# Designing a minibinder for secretoglobin family 1D member 1

The target is human secretoglobin family 1D member 1, a small secreted protein. Its binding site is mostly helical, with hydrophobic side chains interspersed among charged ones.

Target sequence: VVCQALGSEITGFLLAGKPVFKFQLAKFKAPLEAVAAKMEVKKCVDTMAYEKRVLITKTLGKIAEKCDR

The binder has 93 residues and meets the target with three helices.

Starting sequence: SLKAIMAFKKLLKRILKNRPEMKKLAKELKKEEGDLSDSQVDDEADVLIAVAEHSDRTLIAFLAAGEPDVDYDKEMRKYNASSKVILALVKKQ

Folding the sequences together gives this model.
Amino acid sequence: VVCQALGSEITGFLLAGKPVFKFQLAKFKAPLEAVAAKMEVKKCVDTMAYEKRVLITKTLGKIAEKCDR
Amino acid sequence: SLKAIMAFKKLLKRILKNRPEMKKLAKELKKEEGDLSDSQVDDEADVLIAVAEHSDRTLIAFLAAGEPDVDYDKEMRKYNASSKVILALVKKQ
């Protein structure tokens, strides 16, 4: 479902390792350059403290649960 | 599919309209996690919105690549713009 897909993308983007997240993105038909651009942003986001990335993910996970309402 | 793209666009509008709700959720998580100040809640709301928007625009743009009736270049430009917002917010930290 759309809300679950958003939650999964967020979790992968913030918390997954780069290879795992890249594999997660592979199921889309996007050109390789678009995937590479997303991975470059993830490289920057991964410089945030782990605790902060977890907090963001937990908070957005609650939003994603509510959008199925 | 086009139906999924339209659903993600509807969700995006909800994300962008829900800044007060995102602040409420950040404050609730402070209660559970124990440590966000009021200024940290405001900063976290900005990051929450930017991450949620960028993630939703990623899904729209990536699905648009497989949809000949959707303007992929337009959606990719919106996706790229949302990336710049995240990068600016992360740089502040």
């Amino acid at each position: 479902v759309v809300c679950q897909a958003l939650g999964s993308e967020i979790t992968g983007f913030l918390l997954a390792g780069k290879p795992v997240f890249k594999f997660q993105l592979a199921k889309f038909k996007a050109p390789l350059e678009a995937v590479a651009a997303k991975m470059e942003v993830k490289k920057c986001v991964d410089t945030m403290a782990y605790e902060k990335r977890v907090l963001i993910t937990k908070t957005l996970g609650k939003i994603a649960e509510k959008c199925d309402r | 599919s086009l139906k999924a793209i339209m659903a993600f666009k509807k969700l995006l509008k909800r994300i962008l309209k829900n800044r007060p709700e995102m602040k409420k959720l950040a404050k609730e998580l402070k209660k559970e996690e124990g440590d966000l100040s009021d200024s940290q809640v405001d900063d976290e709301a900005d990051v929450l919105i930017a991450v949620a928007e960028h993630s939703d625009r990623t899904l729209i743009a990536f699905l648009a690549a497989g949809e000949p009736d959707v303007d992929y270049d337009k959606e990719m430009r919106k996706y790229n713009a949302s990336s710049k917002v995240i990068l600016a917010l992360v740089k502040k930290q």

All structures and binding effects described here come from computation, not from experiment. Each mutant is built on the running best and compared with it.

## The central helix and helix 3

The first mutant changes S to L at position 55, and predicted binding is far weaker. The serine, on binder helix 2, hydrogen-bonds to target E9 and rests against I10. Leucine cannot make that bond and may be too bulky here, but the mutant cannot be placed reliably on the target, so this remains an inference.

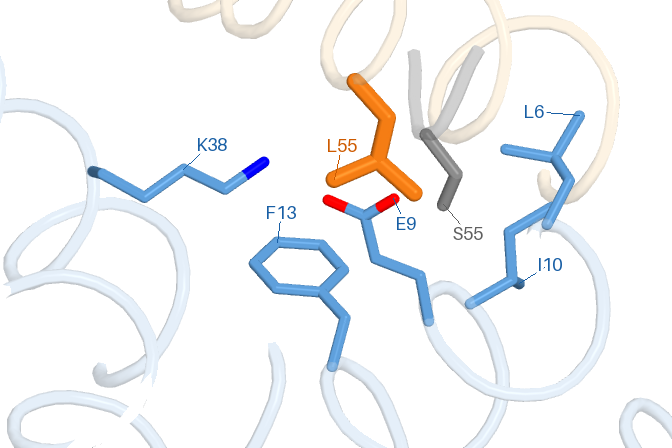
S to L at position 55 near target E9, I10 and K38, with the old side chain gray, the new one orange and target residues blue. In every panel, a dashed line is a polar contact in that particular model; the discussion ignores those that don't recur across predictions.

Changing L to M at position 87 is predicted to strengthen binding, and this mutant becomes the running best. Both side chains reach from helix 3 to target V41 and C44, so their contacts do not explain the gain. Flexible, unbranched methionine may simply fit that surface more comfortably.

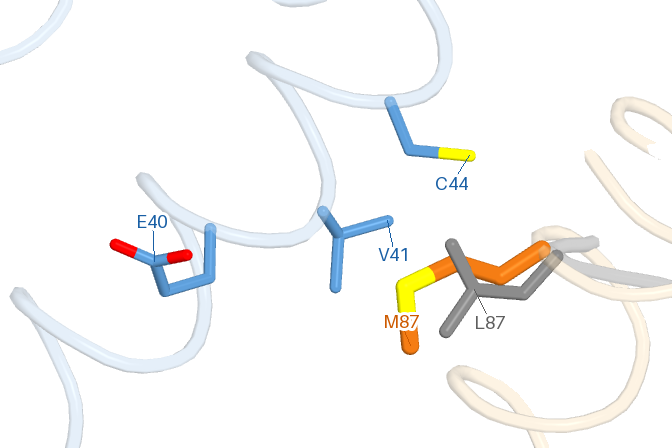
L to M at position 87, beside target E40, V41 and C44.

Combining R to F at position 14 with V to W at position 51 is predicted to be neutral, and neither is kept. On helix 1, residue 14 loses a glancing contact with target C67. On helix 2, tryptophan retains valine's contacts with target I56 and L60 and adds F13, L14, V45 and M48. Touching more hydrophobic surface does not automatically improve a design.

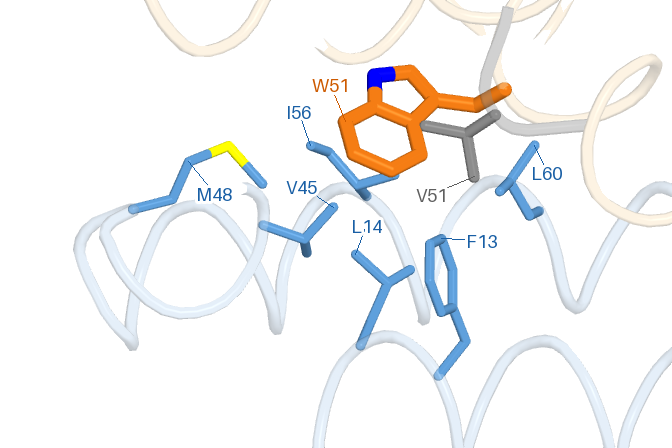
V to W at position 51, among target F13, L14, V45, M48, I56 and L60.

A mutant with Y to I at position 72, S to A at position 83 and M to L at position 87 comes out far behind in the prediction. Binder residue 72 loses its hold on target P31, while residue 83 still only grazes V41. Undoing the favorable methionine probably contributes, but the loss cannot be apportioned among these helix 3 mutations.

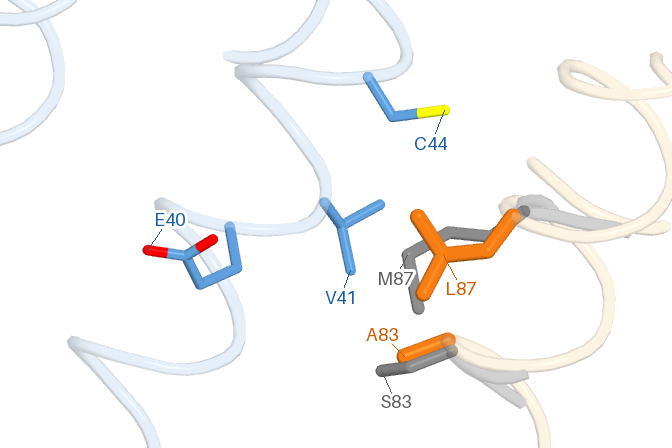
M to L at position 87 and S to A at position 83, near target E40, V41 and C44.

Changing Y to F at position 79 is expected to help, and it is carried forward. Tyrosine lies against target K38 and hydrogen-bonds to its backbone. Phenylalanine gives up that bond but contacts both A37 and K38. This suggests that the target's alanine and the hydrocarbon stem of its lysine suit a plain ring better than one bearing a hydroxyl.

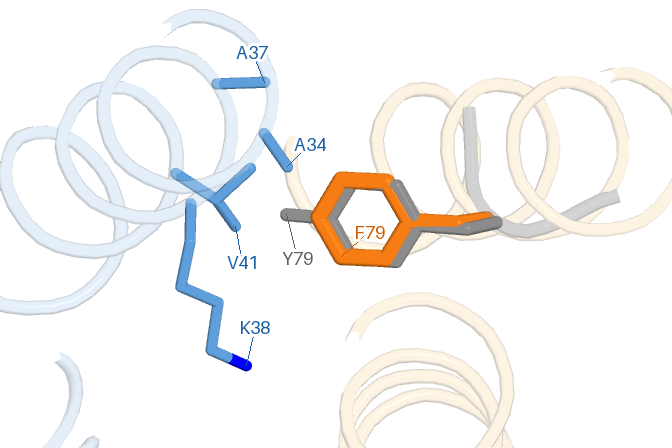
Y to F at position 79, beside target A34, A37, K38 and V41.

## Around the target's lysines

Together, E to Y at position 44 and T to E at position 58 are predicted to weaken binding greatly. Binder residue 44, on helix 2, trades a salt bridge with target K52 for contact with L55. At position 58, a hydrogen bond to target K38 becomes a salt bridge, but the new carboxylate also lies near target E9. Repulsion there is a plausible cost, although neither mutation is tested alone.

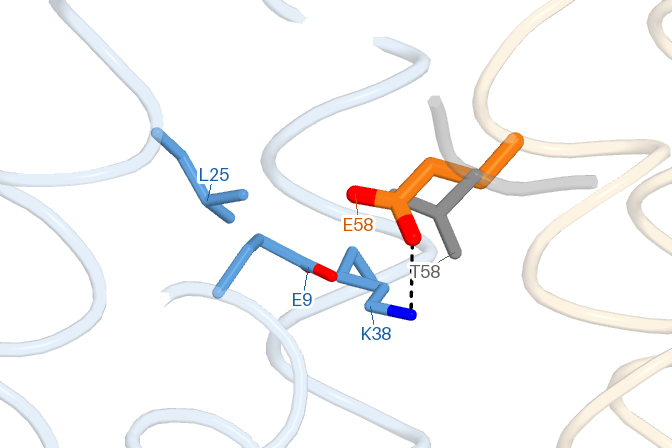
T to E at position 58, near target E9, L25 and K38.

Predicted binding is about unchanged by L to E at position 25, E to L at position 44 and L to A at position 48, so the running best stays. Binder E25 pairs with target K66, replacing leucine's contacts with T59 and I63. Binder L44 gives up the K52 salt bridge and meets target L55 and I56, while the shortened residue 48 lets go of I56. Gains and losses may cancel.

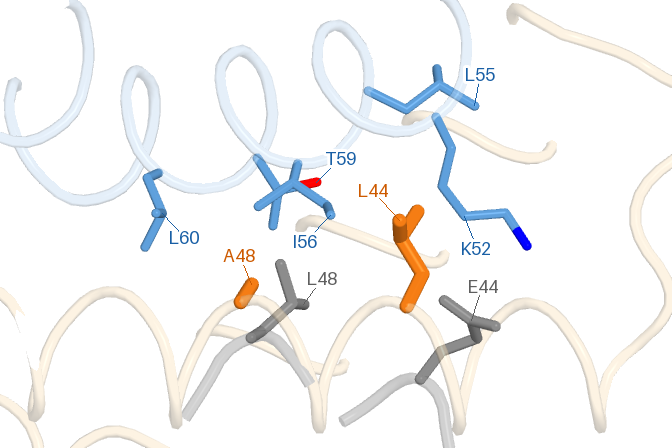
L to A at position 48 and E to L at position 44, facing target K52, L55, I56, T59 and L60.

Pairing L to Y at position 29 with L to Y at position 59 comes out level in the prediction, and both leucines stay. Binder Y29 loses target L55 but hydrogen-bonds to K62. Binder Y59 loses target L6 but bonds to the backbone of A5. New hydrogen bonds may gain little because their partners must first give up water.

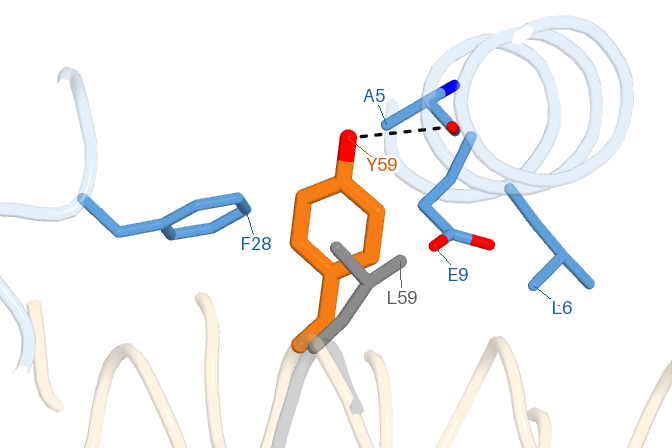
L to Y at position 59, beside target A5, L6, E9 and F28.

The combination of G to S at position 34, E to L at position 44 and L to A at position 48 is predicted to be slightly beneficial, and all three are kept. Binder residue 34 sits in a loop, with no stable target contact before or after. Binder L44 replaces the salt bridge with packing against target K52 and I56, while A48 retains only L60. Shifting hydrophobic bulk along helix 2 may help, as may a less flexible loop.

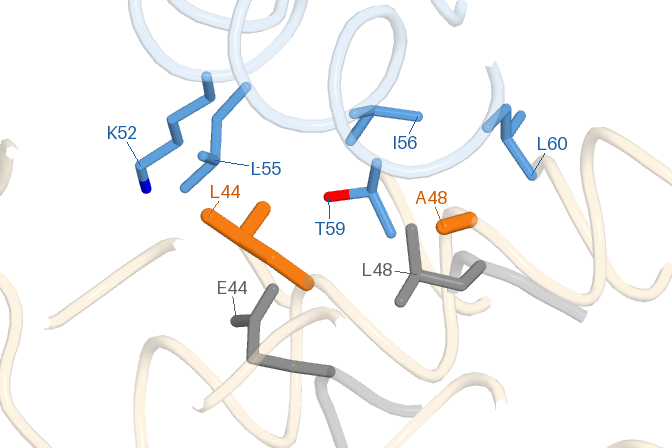
L to A at position 48 and E to L at position 44, shown with target K52, I56 and L60.

With L to E at position 25 and L to I at position 29, predicted binding is slightly stronger, giving a new running best. On helix 1, E25 keeps contact with target I63 and adds a salt bridge to K66. Binder I29 stays against target T59 and K62 but leaves K58. An acid plausibly suits this lysine-rich stretch, although E25 also appeared in a neutral mutant and cannot take the credit alone.

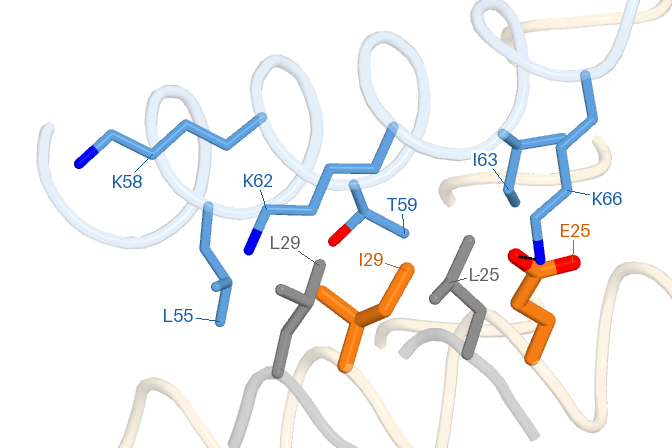
L to I at position 29 and L to E at position 25, along target K58, T59, K62, I63 and K66.

## Helix 1 and the neighboring face of helix 2

A mutant carrying F to Y at position 8, R to I at position 14 and F to Y at position 79 comes out behind in the prediction. Binder Y8 bonds to the backbone of target V2 but loses A5, and residue 14 no longer brushes target K66 and C67. Position 79 regains its backbone bond and loses target A37. That reversal likely contributes, given the earlier preference for phenylalanine.

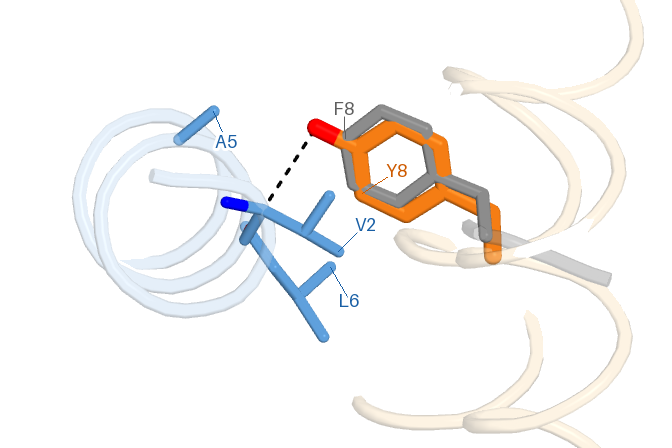
F to Y at position 8, near target V2, A5 and L6.

Making A to M at position 7, E to W at position 33 and I to A at position 86 is expected to hurt. Binder residue 7 touches target V2 either way. Tryptophan exchanges a salt bridge with target K62 for contacts with V54 and K58, and alanine on helix 3 no longer reaches target F13. Either the lost charge pair or the lost packing could be responsible.

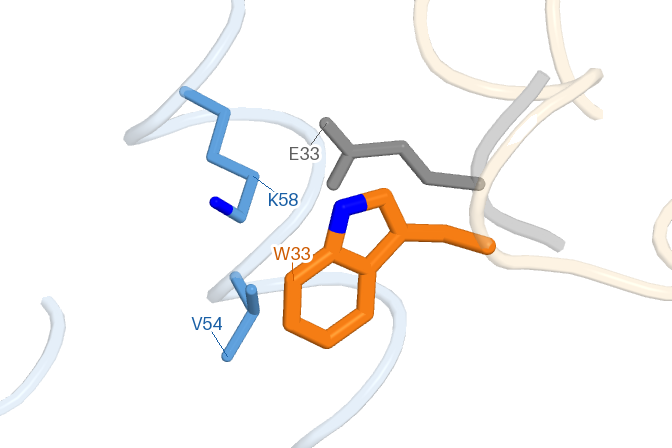
E to W at position 33 near target V54 and K58, with the old binder overlaid on the new pose.

The pair L to Y at position 11 and S to N at position 55 is predicted to be deleterious. Binder Y11 keeps target L6 and C67 but loses V2. Asparagine preserves the hydrogen bond to target E9 and adds one to K38. Along with the leucine result, this hints that position 55 has little spare room, though the tyrosine may share the blame.

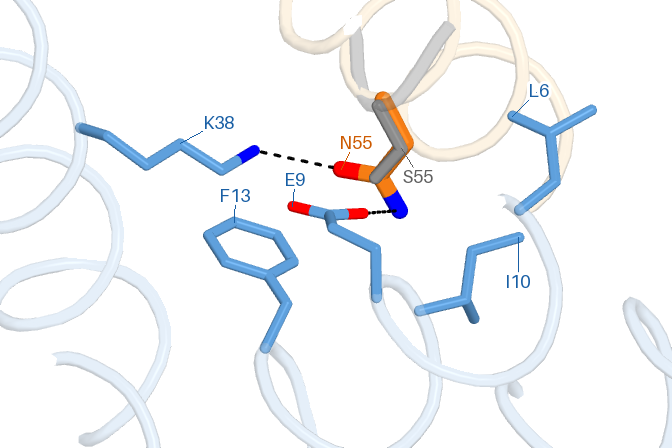
S to N at position 55, among target E9, I10, F13 and K38.

On its own, A to L at position 52 leaves predicted binding about the same and is not kept. Alanine only skims target L6, I10 and L60, whereas leucine settles against L6 and L60. Meanwhile binder L11 loses target L6 and binder V51 loses I10, so packing seems to be redistributed rather than improved.

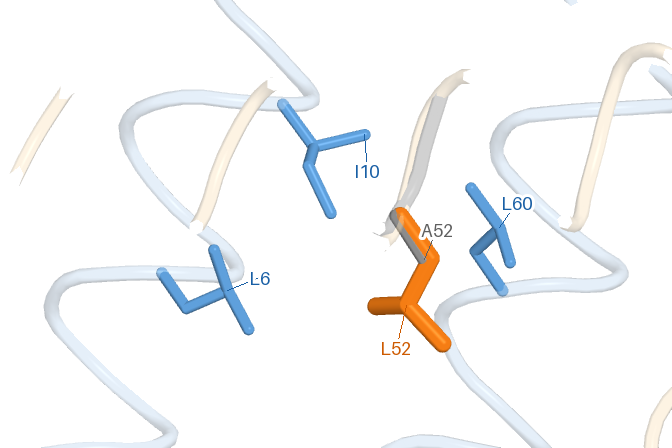
A to L at position 52, facing target L6, I10 and L60.

Predicted binding is weaker with R to W at position 14 and V to Y at position 51. Tryptophan turns marginal contacts into packing along target I63, K66, C67 and R69. Tyrosine keeps target F13 and L14 but exchanges I10 and L60 for V45 and I56. The contacts give no clear cause, but neither aromatic pair tried at these positions improves the prediction.

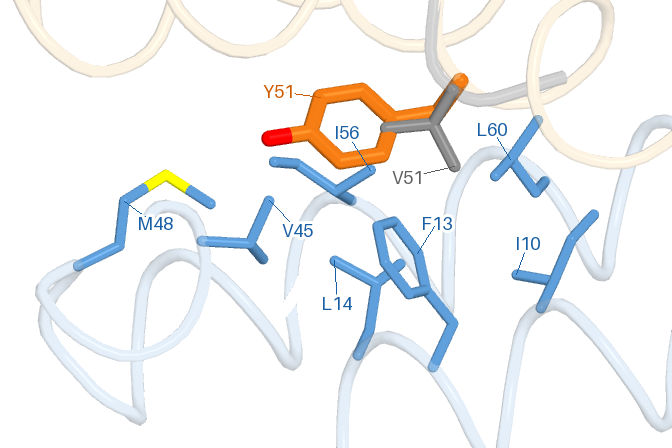
V to Y at position 51, among target I10, F13, L14, V45, I56 and L60.

Joining K to I at position 30 with A to L at position 52 is predicted to strengthen binding, and both are kept. Binder K30 touches target L55 and hydrogen-bonds to T59, whereas isoleucine packs against both. Binder L52 rests on target L60. Because L52 alone was neutral, the gain points to I30, possibly in cooperation with it. A compact nonpolar side chain may better match the target's leucine and threonine methyl group, and it removes a positive charge from beside a lysine-rich helix.

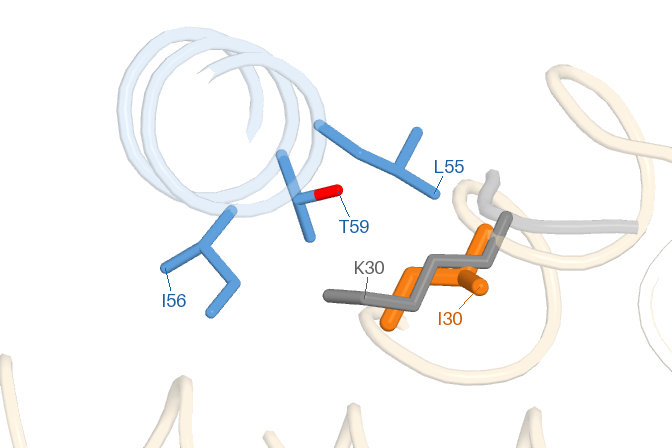
K to I at position 30, beside target L55, I56 and T59.

## The interface as a whole

This last mutant is the overall best, with predicted binding far stronger than at the start. It carries E25, I29, I30, S34, L44, A48, L52, F79 and M87.

Final sequence: SLKAIMAFKKLLKRILKNRPEMKKEAKEIIKEESDLSDSQVDDLADVAIAVLEHSDRTLIAFLAAGEPDVDYDKEMRKFNASSKVIMALVKKQ

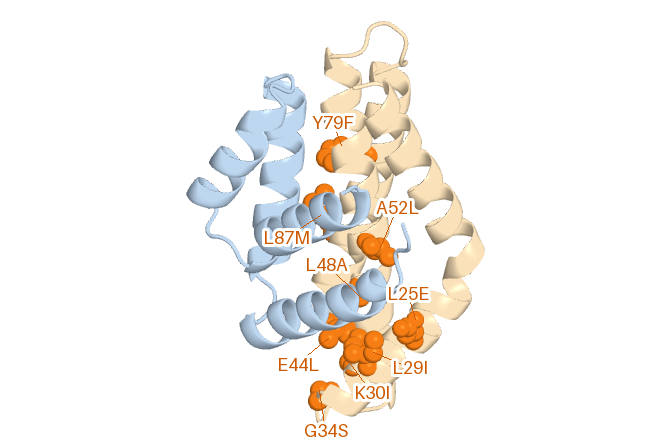
The final complex, with the target pale blue, the binder pale orange and side chains that differ from the start as orange spheres.

The predictions favor a largely hydrophobic interface around a small polar center. On helix 2, binder S55 hydrogen-bonds to target E9, while H54 and T58 bond to target K38. Binder L44, A48, V51 and L52 cover the surface around target I56 and L60, and binder L59, F62 and L63 gather at target F28.

On helix 3, the predictions prefer phenylalanine to tyrosine at position 79 and methionine to leucine at position 87, with I86 retained against target F13. On helix 1, the favored design sets isoleucines at positions 29 and 30 against target T59, flanked by glutamates at 25 and 33 that pair with target K66 and K62.

The predictions argue against enlarging position 55. Less certainly, since these mutations came with others, they discourage an acid at position 58 and smaller side chains at 72 or 86. Large aromatics at 14 and 51 bring no predicted benefit, and extra hydrogen bonds are no guarantee of one.